Nanobody substitutions against ribonuclease VapC

The target was ribonuclease VapC from candidate division NC10: MVIADTSLWIEYFKGGNEPARAALRTLIRTEQVVLVGVVLAELLQGCRSSEDADTILSNLSGLSYLETSFSTWKRAGEFSASLRRKGVTLPLSDLIIGALAIEHGYRVYTLDTHFKHIPGLKLYTPPYSPRAHKPISQA

The starting nanobody, numbered sequentially along the chain, was: QVQLAESGGGLVQPGGSLRLSCSASGGNLHFYEEGWYRQAPGKQRELVASIAVLFGISTNYADSVKGRFTISRDNVEKRVYLEMNNLKPEDTAVYYCNANGVLSDYWGQGTQVTVSS

Backbone model:
């Protein structure tokens, strides 16, 4: 299972970075993606209308969803404190995503390089594959 | 459930114009991206133009149609349009409307566009 961060979902919805979109589409269609609350909240925070929010909710409602527990929040806070002592400050949202991934043995799919600072975190690396195209029912 | 219907195809002379229209009906109509693809005889289906409206309007065009074709979306009528100007014989193809949901993509039946003298 893979947690795609907010930046990946924004690229997916905007039509940019086709190799990254193709990899995420494959993960979604093979049921390997899990949605987390902080990603949902950040996507909705970016909406400019109730129609956009309805579209986001409608499209994400079919995904597996992973709840954030007390222990996850605790771990994220501990990561923040530990990284700050080493001179590294990360957004709390990234630390929650990282904590959830570590707790469940999941990988994080992101375009953001600062996830590498989270100790014990595994990143998803897309396979070396050709540019994905949308399937055509007759083709 | 979801059905897409294309209209506006036909026969036109080189240099002419056509406007394709796509409407959606049935089911859940919350798409994050819509567009037009085409397939000429003996060729693979290719992207012509796409439009995404979440997080700002984003359009994409095949290099072969840039400056000649324009994609737009009518949010009130829930329709997607392709304005095709200065048509060339190489634009001859079946044009397909496409709409993308996260869990599934949808396609129309296609409309023939023929550019011939």
């Amino acid at each position: 299972m893979v947690i795609a961060d907010t930046s990946l979902w924004i690229e997916y919805f905007k039509g940019g970075n086709e190799p990254a979109r193709a990899a995420l589409r494959t993960l979604i269609r093979t049921e390997q993606v899990v949605l987390v609350g902080v990603v949902l909240a950040e996507l909705l925070q970016g909406c400019r209308s109730s129609e956009d929010a309805d579209t986001i909710l409608s499209n994400l409602s079919g995904l597996s969803y992973l709840e954030t527990s007390f222990s996850t929040w605790k771990r994220a806070g501990e990561f923040s404190a530990s990284l700050r002592r080493k001179g590294v400050t990360l957004p709390l949202s990234d630390l929650i995503i990282g904590a959830l991934a570590i707790e469940h043995g999941y990988r994080v799919y992101t375009l953001d390089t600062h996830f590498k600072h989270i100790p014990g975190l595994k990143l998803y690396t897309p396979p070396y594959s050709p540019r994905a195209h949308k399937p055509i029912s007759q083709a | 459930q979801v059905q897409l219907a294309e209209s506006g195809g036909g026969l036109v002379q080189p240099g002419g114009s056509l406007r394709l229209s796509c409407s959606a009906s049935g089911g859940n109509l919350h798409f994050y991206e819509e567009g037009w693809y085409r397939q000429a005889p003996g060729k693979q289906r290719e992207l012509v133009a796409s439009i995404a409206v979440l997080f700002g309007i984003s359009t994409n065009y095949a290099d072969s149609v840039k400056g000649r074709f324009t994609i737009s979306r009518d949010n009130v009528e829930k329709r997607v349009y392709l304005e095709m100007n200065n048509l060339k014989p190489e634009d001859t193809a079946v044009y397909y409307c496409n709409a993308n949901g996260v869990l599934s993509d949808y396609w129309g039946q296609g409309t023939q566009v023929t550019v011939s003298s």

All structures and changes in binding described here were computed, not measured.

The first design was N28F+F55L+L103M. In the starting nanobody, Asn28 hydrogen-bonded to target Ser58, Phe55 in CDR2 sat in a pocket lined by target Ile10, Phe13, Lys14, Leu43, Gly46 and Ile56, and Leu103 in CDR3 touched target Arg29 and Gly62. Computed binding went down sharply, and the starting nanobody remained the parent. No reliable pose emerged to show which substitution did the damage.

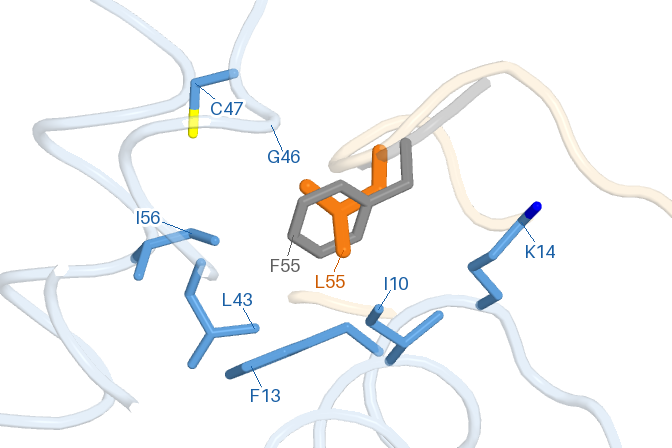
F55L is shown among target Ile10, Phe13, Leu43 and Ile56, with the old side chain gray, the new one orange and target residues blue. Each close-up shows one of several predicted models, with close polar atoms joined by dashes; the text follows the consensus of the predictions, so the two can differ.

Y32R+G101L+L103N replaced Tyr32 in CDR1, which lay against target Tyr12 and Phe13, and two CDR3 residues whose backbones hydrogen-bonded to target Arg29. The calculation strongly disfavored it and could not place the binder with confidence. Putting a charge against an aromatic patch may have contributed.

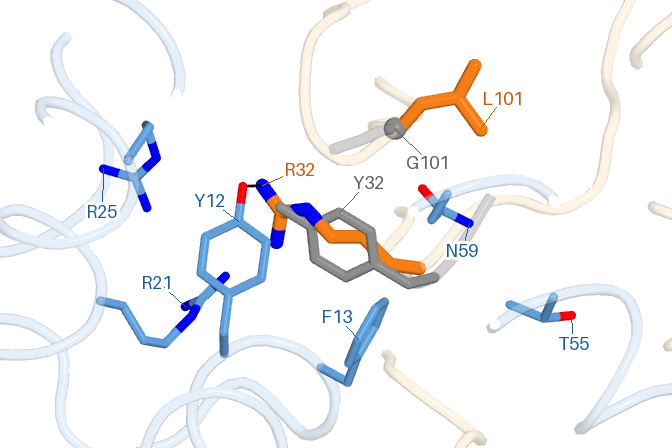
Y32R and G101L are shown near target Tyr12, Phe13, Arg21 and Asn59.

D105I replaced the CDR3 aspartate that formed a salt bridge with target Arg29. Computed binding was about unchanged, and the parent was kept. Isoleucine only grazed that arginine, which also lost its hydrogen bonds to the CDR3 backbone, so these interactions seemed to add little on balance.

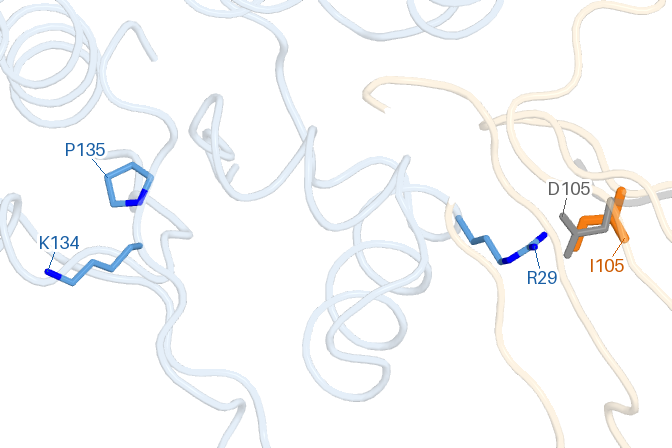
D105I is shown beside target Arg29, Lys134 and Pro135.

N100V+S104G+D105E altered the same aspartate along with binder Asn100 and Ser104, which brushed target Lys134 and Arg29, respectively. It was predicted to weaken binding greatly and gave no dependable pose. The old contacts did not explain so large a loss, though a change in CDR3 shape might.

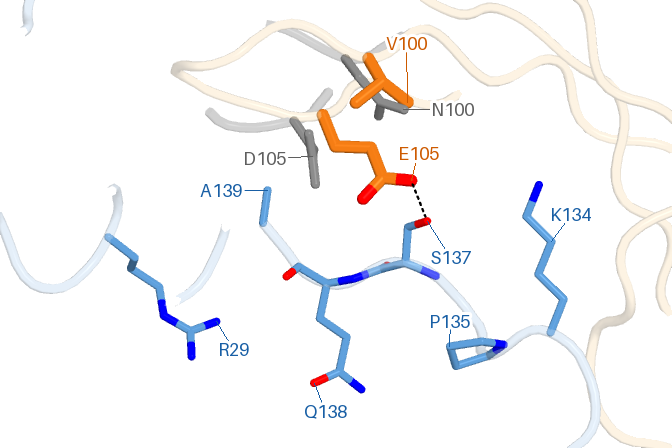
D105E and N100V are shown near target Arg29, Lys134 and Gln138.

F55I+L103D+D105E changed the binder's pocket phenylalanine, the leucine against target Gly62 and the aspartate paired with target Arg29. Computed binding fell steeply, with no trustworthy pose. Losing the aromatic ring was a plausible cause, but its effect could not be separated from the others.

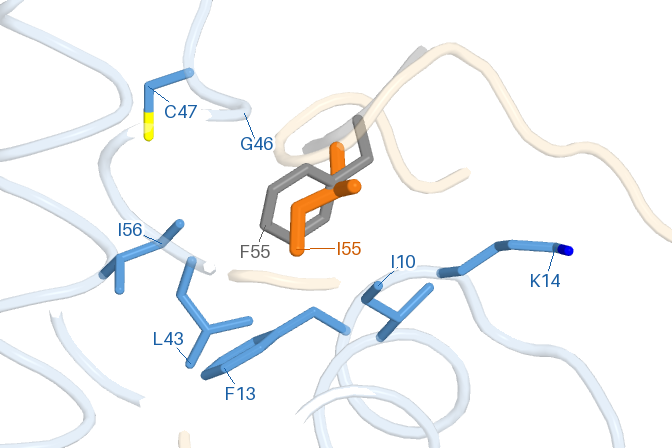
F55I is shown among target Ile10, Phe13, Leu43 and Ile56.

A52N enlarged a CDR2 alanine that rested on target Lys14. The calculation favored it, and it became the parent. Asn52 kept that contact and added a hydrogen bond to the backbone of target Phe13. The new bond probably outweighed the accompanying losses, which included CDR3 backbone bonds to target Arg29.

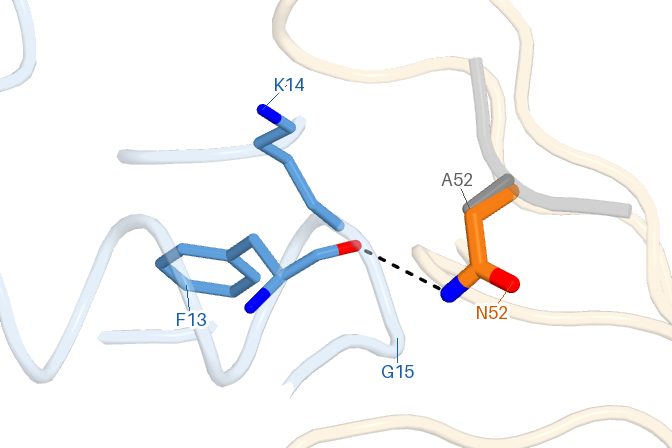
A52N is shown beside target Phe13, Lys14 and Gly15.

V102A shortened the CDR3 valine nestled among target Trp9, Phe13, Ile28 and Asn59. Computed binding went down, so valine stayed. Alanine made backbone hydrogen bonds to target Arg29 and Asn59 but no longer reached the three hydrophobic side chains. Contacts gained elsewhere apparently did not make up for that packing.

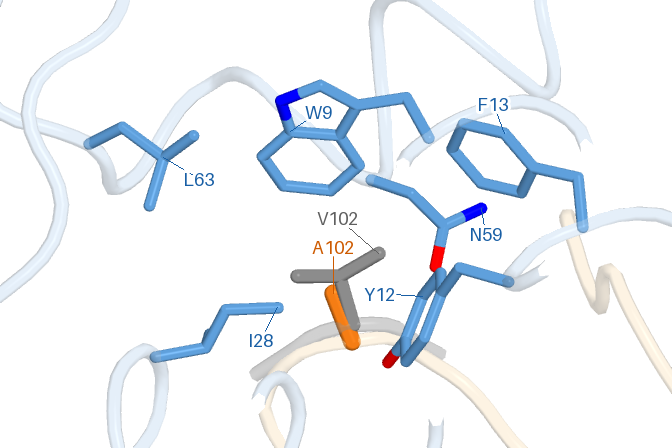
V102A is shown among target Trp9, Phe13, Ile28 and Asn59.

G101Q added a side chain at a CDR3 glycine that scarcely met target Asn59. It was predicted to strengthen binding and joined A52N in the parent. Glutamine made equally little contact, although binder His30 regained packing against target Asp54. Direct contacts did not explain the gain; replacing a flexible glycine may have steadied the loop.

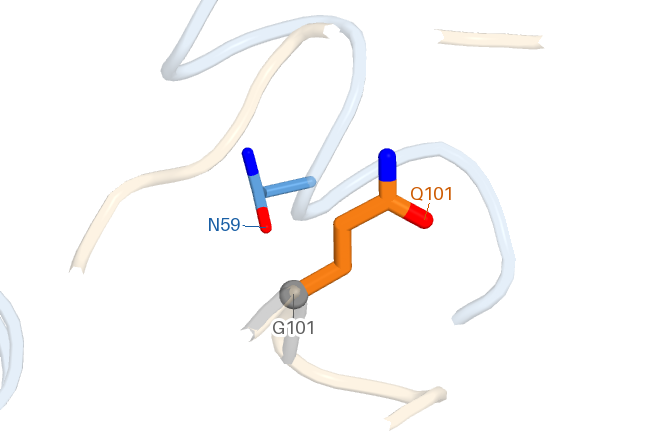
G101Q is shown near target Asn59.

F55Y added a hydroxyl to the ring in the pocket around target Ile10, Phe13 and Leu43. The calculation showed no clear preference, and the parent kept phenylalanine. Tyrosine preserved the packing and hydrogen-bonded to the backbone of target Leu43, a bond that perhaps only repaid the cost of taking the hydroxyl out of water.

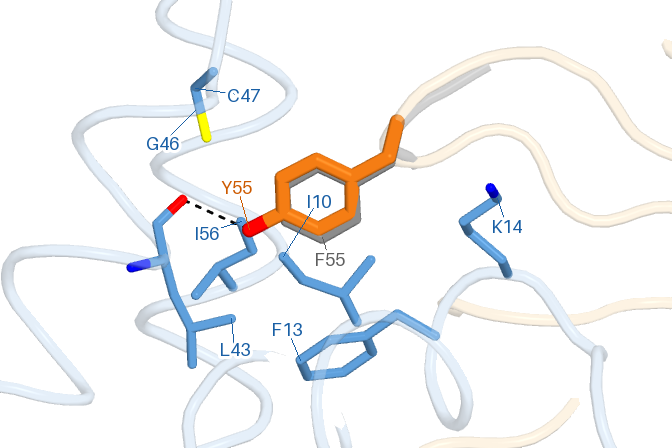
F55Y is shown among target Ile10, Phe13, Leu43 and Gly46.

L54N+G56M+V102W replaced binder Leu54, which lay against target Phe13, Asp52, Thr55 and Ile56, binder Gly56, which skimmed target Arg48, and the valine beside target Trp9 and Phe13. The design was heavily disfavored by the calculation. The pose shifted, Asn54 made only glancing contacts, and Trp102 missed both of those target aromatics. Lost packing in either loop could have been responsible.

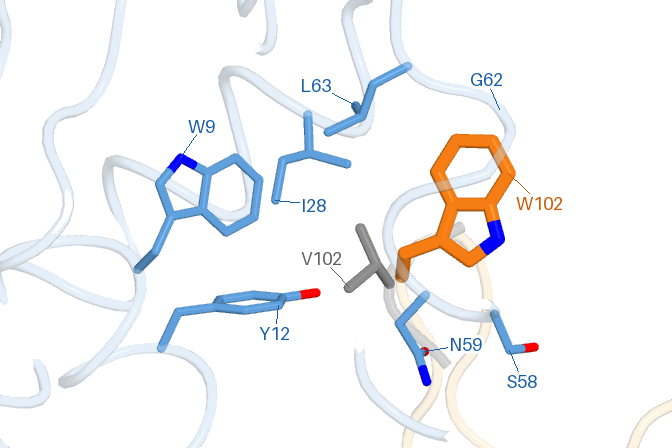
V102W is shown near target Trp9, Ile28, Asn59 and Gly62.

Y32F+L54H+F55Y changed the tyrosine hydrogen-bonded to target Tyr12, the leucine against target Phe13 and Asp52, and the pocket phenylalanine. Computed binding went up, and all three substitutions entered the parent. Phe32 packed against target Tyr12, Phe13 and Asn59, His54 hydrogen-bonded to target Asp52 while keeping most of leucine's packing, and Tyr55 bonded to the backbone of target Leu43. Binder His30 also gained a hydrogen bond to target Thr55. Since F55Y alone had been neutral, the gain probably required at least one of the other two.

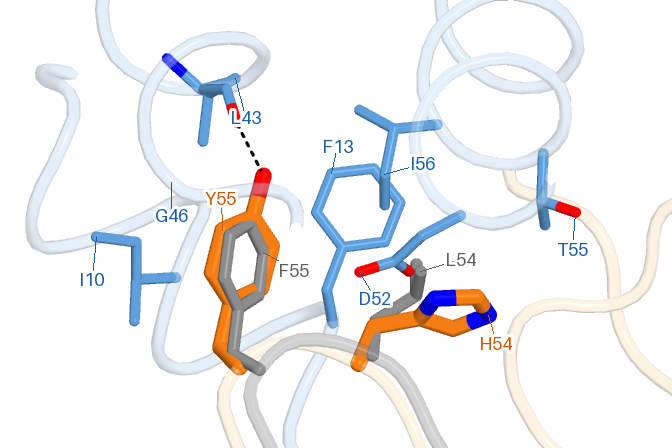
F55Y and L54H are shown with target Phe13, Leu43, Asp52 and Thr55.

Y55E exchanged that pocket tyrosine, with its bond to target Leu43, for glutamate. A large weakening of binding was predicted. The binder shifted, and Glu55 lost the pocket contacts, merely brushing target Arg48. A carboxylate was probably too costly to bury in this largely nonpolar site.

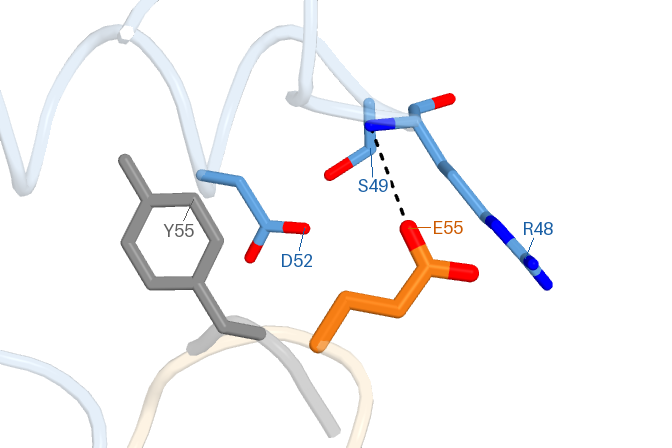
Y55E is shown near target Arg48, Ser49 and Asp52, with the old binder laid onto the new pose.

D105S put a small neutral side chain in place of the aspartate paired with target Arg29. Computed binding held about level, and the parent was retained. Serine rested against target Gln138 instead. As with D105I, the salt bridge appeared dispensable.

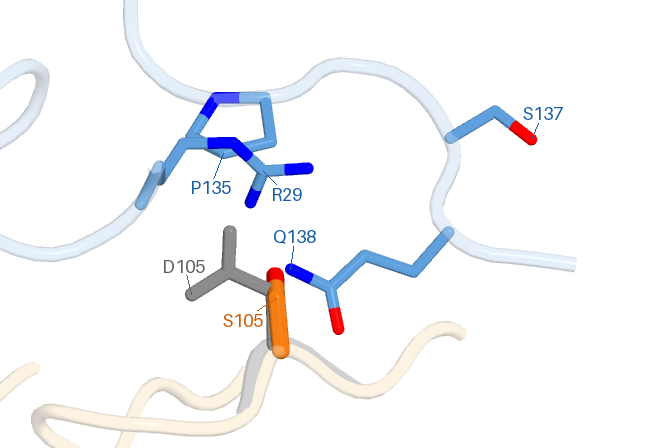
D105S is shown near target Arg29, Ser137 and Gln138.

E33W replaced the CDR1 glutamate that formed salt bridges with target Arg21 and Lys134. Computed binding dropped far below the parent's. Tryptophan lay against target Lys14 and Gly15 and bonded to the backbone of target Phe13, while binder Asn52 lost its contact with that lysine. Both the missing charge and the added bulk may have mattered.

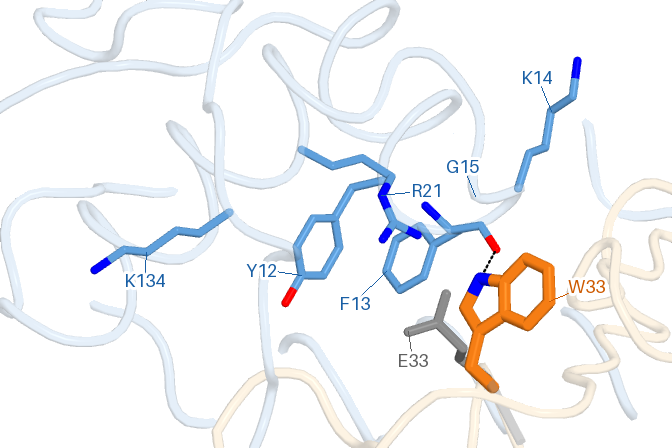
E33W is shown with target Phe13, Lys14, Arg21 and Lys134.

H30P replaced a CDR1 histidine that lay along target Asp54, Thr55 and Ser58 and hydrogen-bonded to the threonine. It was disfavored by the calculation. Proline kept the backbone bond to target Asn59 but lost the side-chain bond and the aspartate contact, and binder Asn28 let go of target Ser58. A looser hold on this helix was the likely cost.

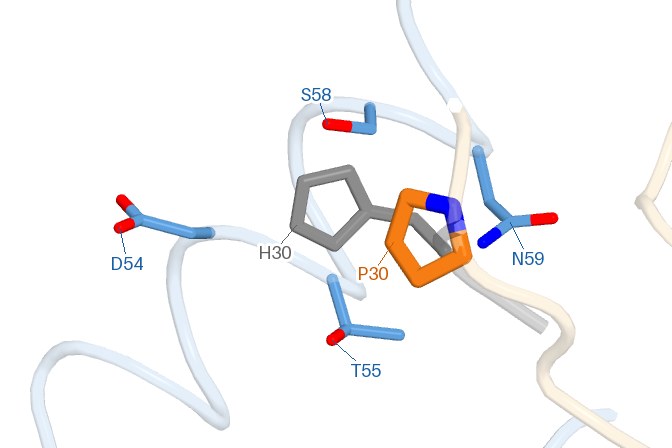
H30P is shown beside target Asp54, Thr55, Ser58 and Asn59.

N52I swapped the asparagine bonded to the backbone of target Phe13 for a nonpolar residue of similar size. It was predicted to weaken binding. Isoleucine packed against target Phe13 and Lys14 without that bond, and binder Ser58 lost its own bond to the target backbone. Together with the alanine comparison, this suggested that the amide mattered more than size.

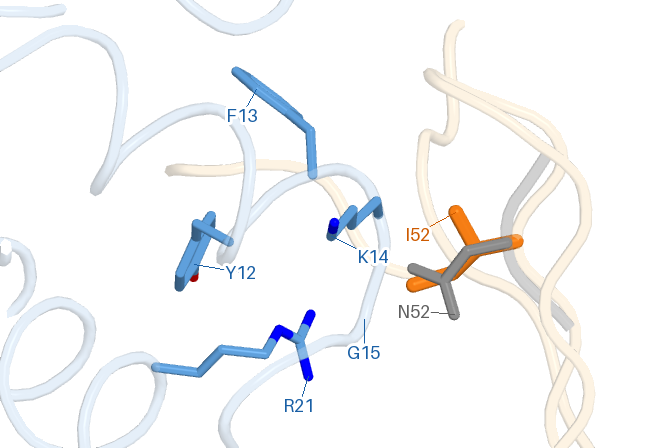
N52I is shown beside target Phe13, Lys14 and Gly15.

E33T+N98R+L103V changed the glutamate paired with target Arg21 and Lys134, a CDR3 asparagine bonded to the same lysine, and the leucine on target Gly62. The calculation disfavored it by a wide margin. Thr33 had no steady contact, Arg98 brought positive charge close to target Arg29, and Val103 hardly reached target Ile28. A poorer charge match was a likely contributor, though no substitution was isolated.

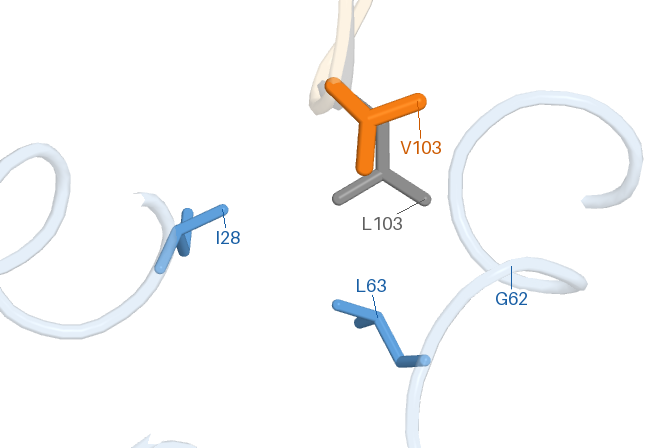
L103V is shown near target Ile28, Gly62 and Leu63.

The best design carried Y32F+A52N+L54H+F55Y+G101Q. Its interface was modelled with confidence, and the calculation strongly favored it over the start. Its sequence was: QVQLAESGGGLVQPGGSLRLSCSASGGNLHFFEEGWYRQAPGKQRELVASINVHYGISTNYADSVKGRFTISRDNVEKRVYLEMNNLKPEDTAVYYCNANQVLSDYWGQGTQVTVSS

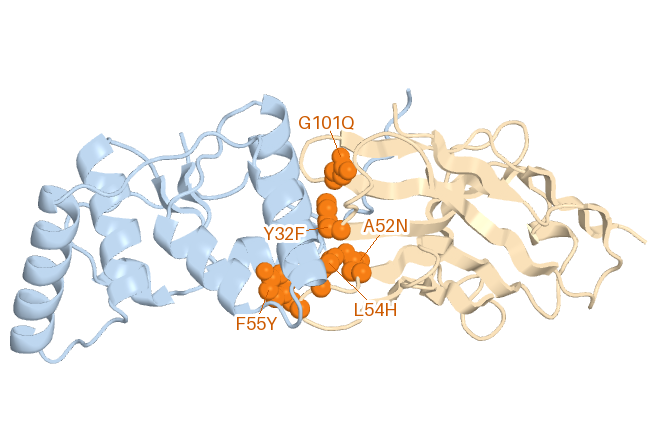
The final complex is shown with the target pale blue, the binder pale orange and the side chains that differ from the start as orange spheres.

The predictions favored a binder with an aromatic ring at position 55, either phenylalanine or tyrosine, in the pocket around target Ile10, Phe13 and Leu43, and valine at 102 reaching target Trp9 and Ile28. Around these anchors they favored asparagine at 52 to bond with the target backbone, histidine at 30 along the helix bearing target Thr55, and glutamate at 33 to pair with target Arg21 and Lys134. Phenylalanine at 32 and histidine at 54 were supported only as part of a combination. Glutamine was preferred to glycine at 101, while position 105 tolerated isoleucine or serine. The calculations argued against an acid in the pocket, alanine at 102, isoleucine at 52, proline at 30 and tryptophan at 33, and, less certainly, against great bulk at 102 or positive charge near target Arg29.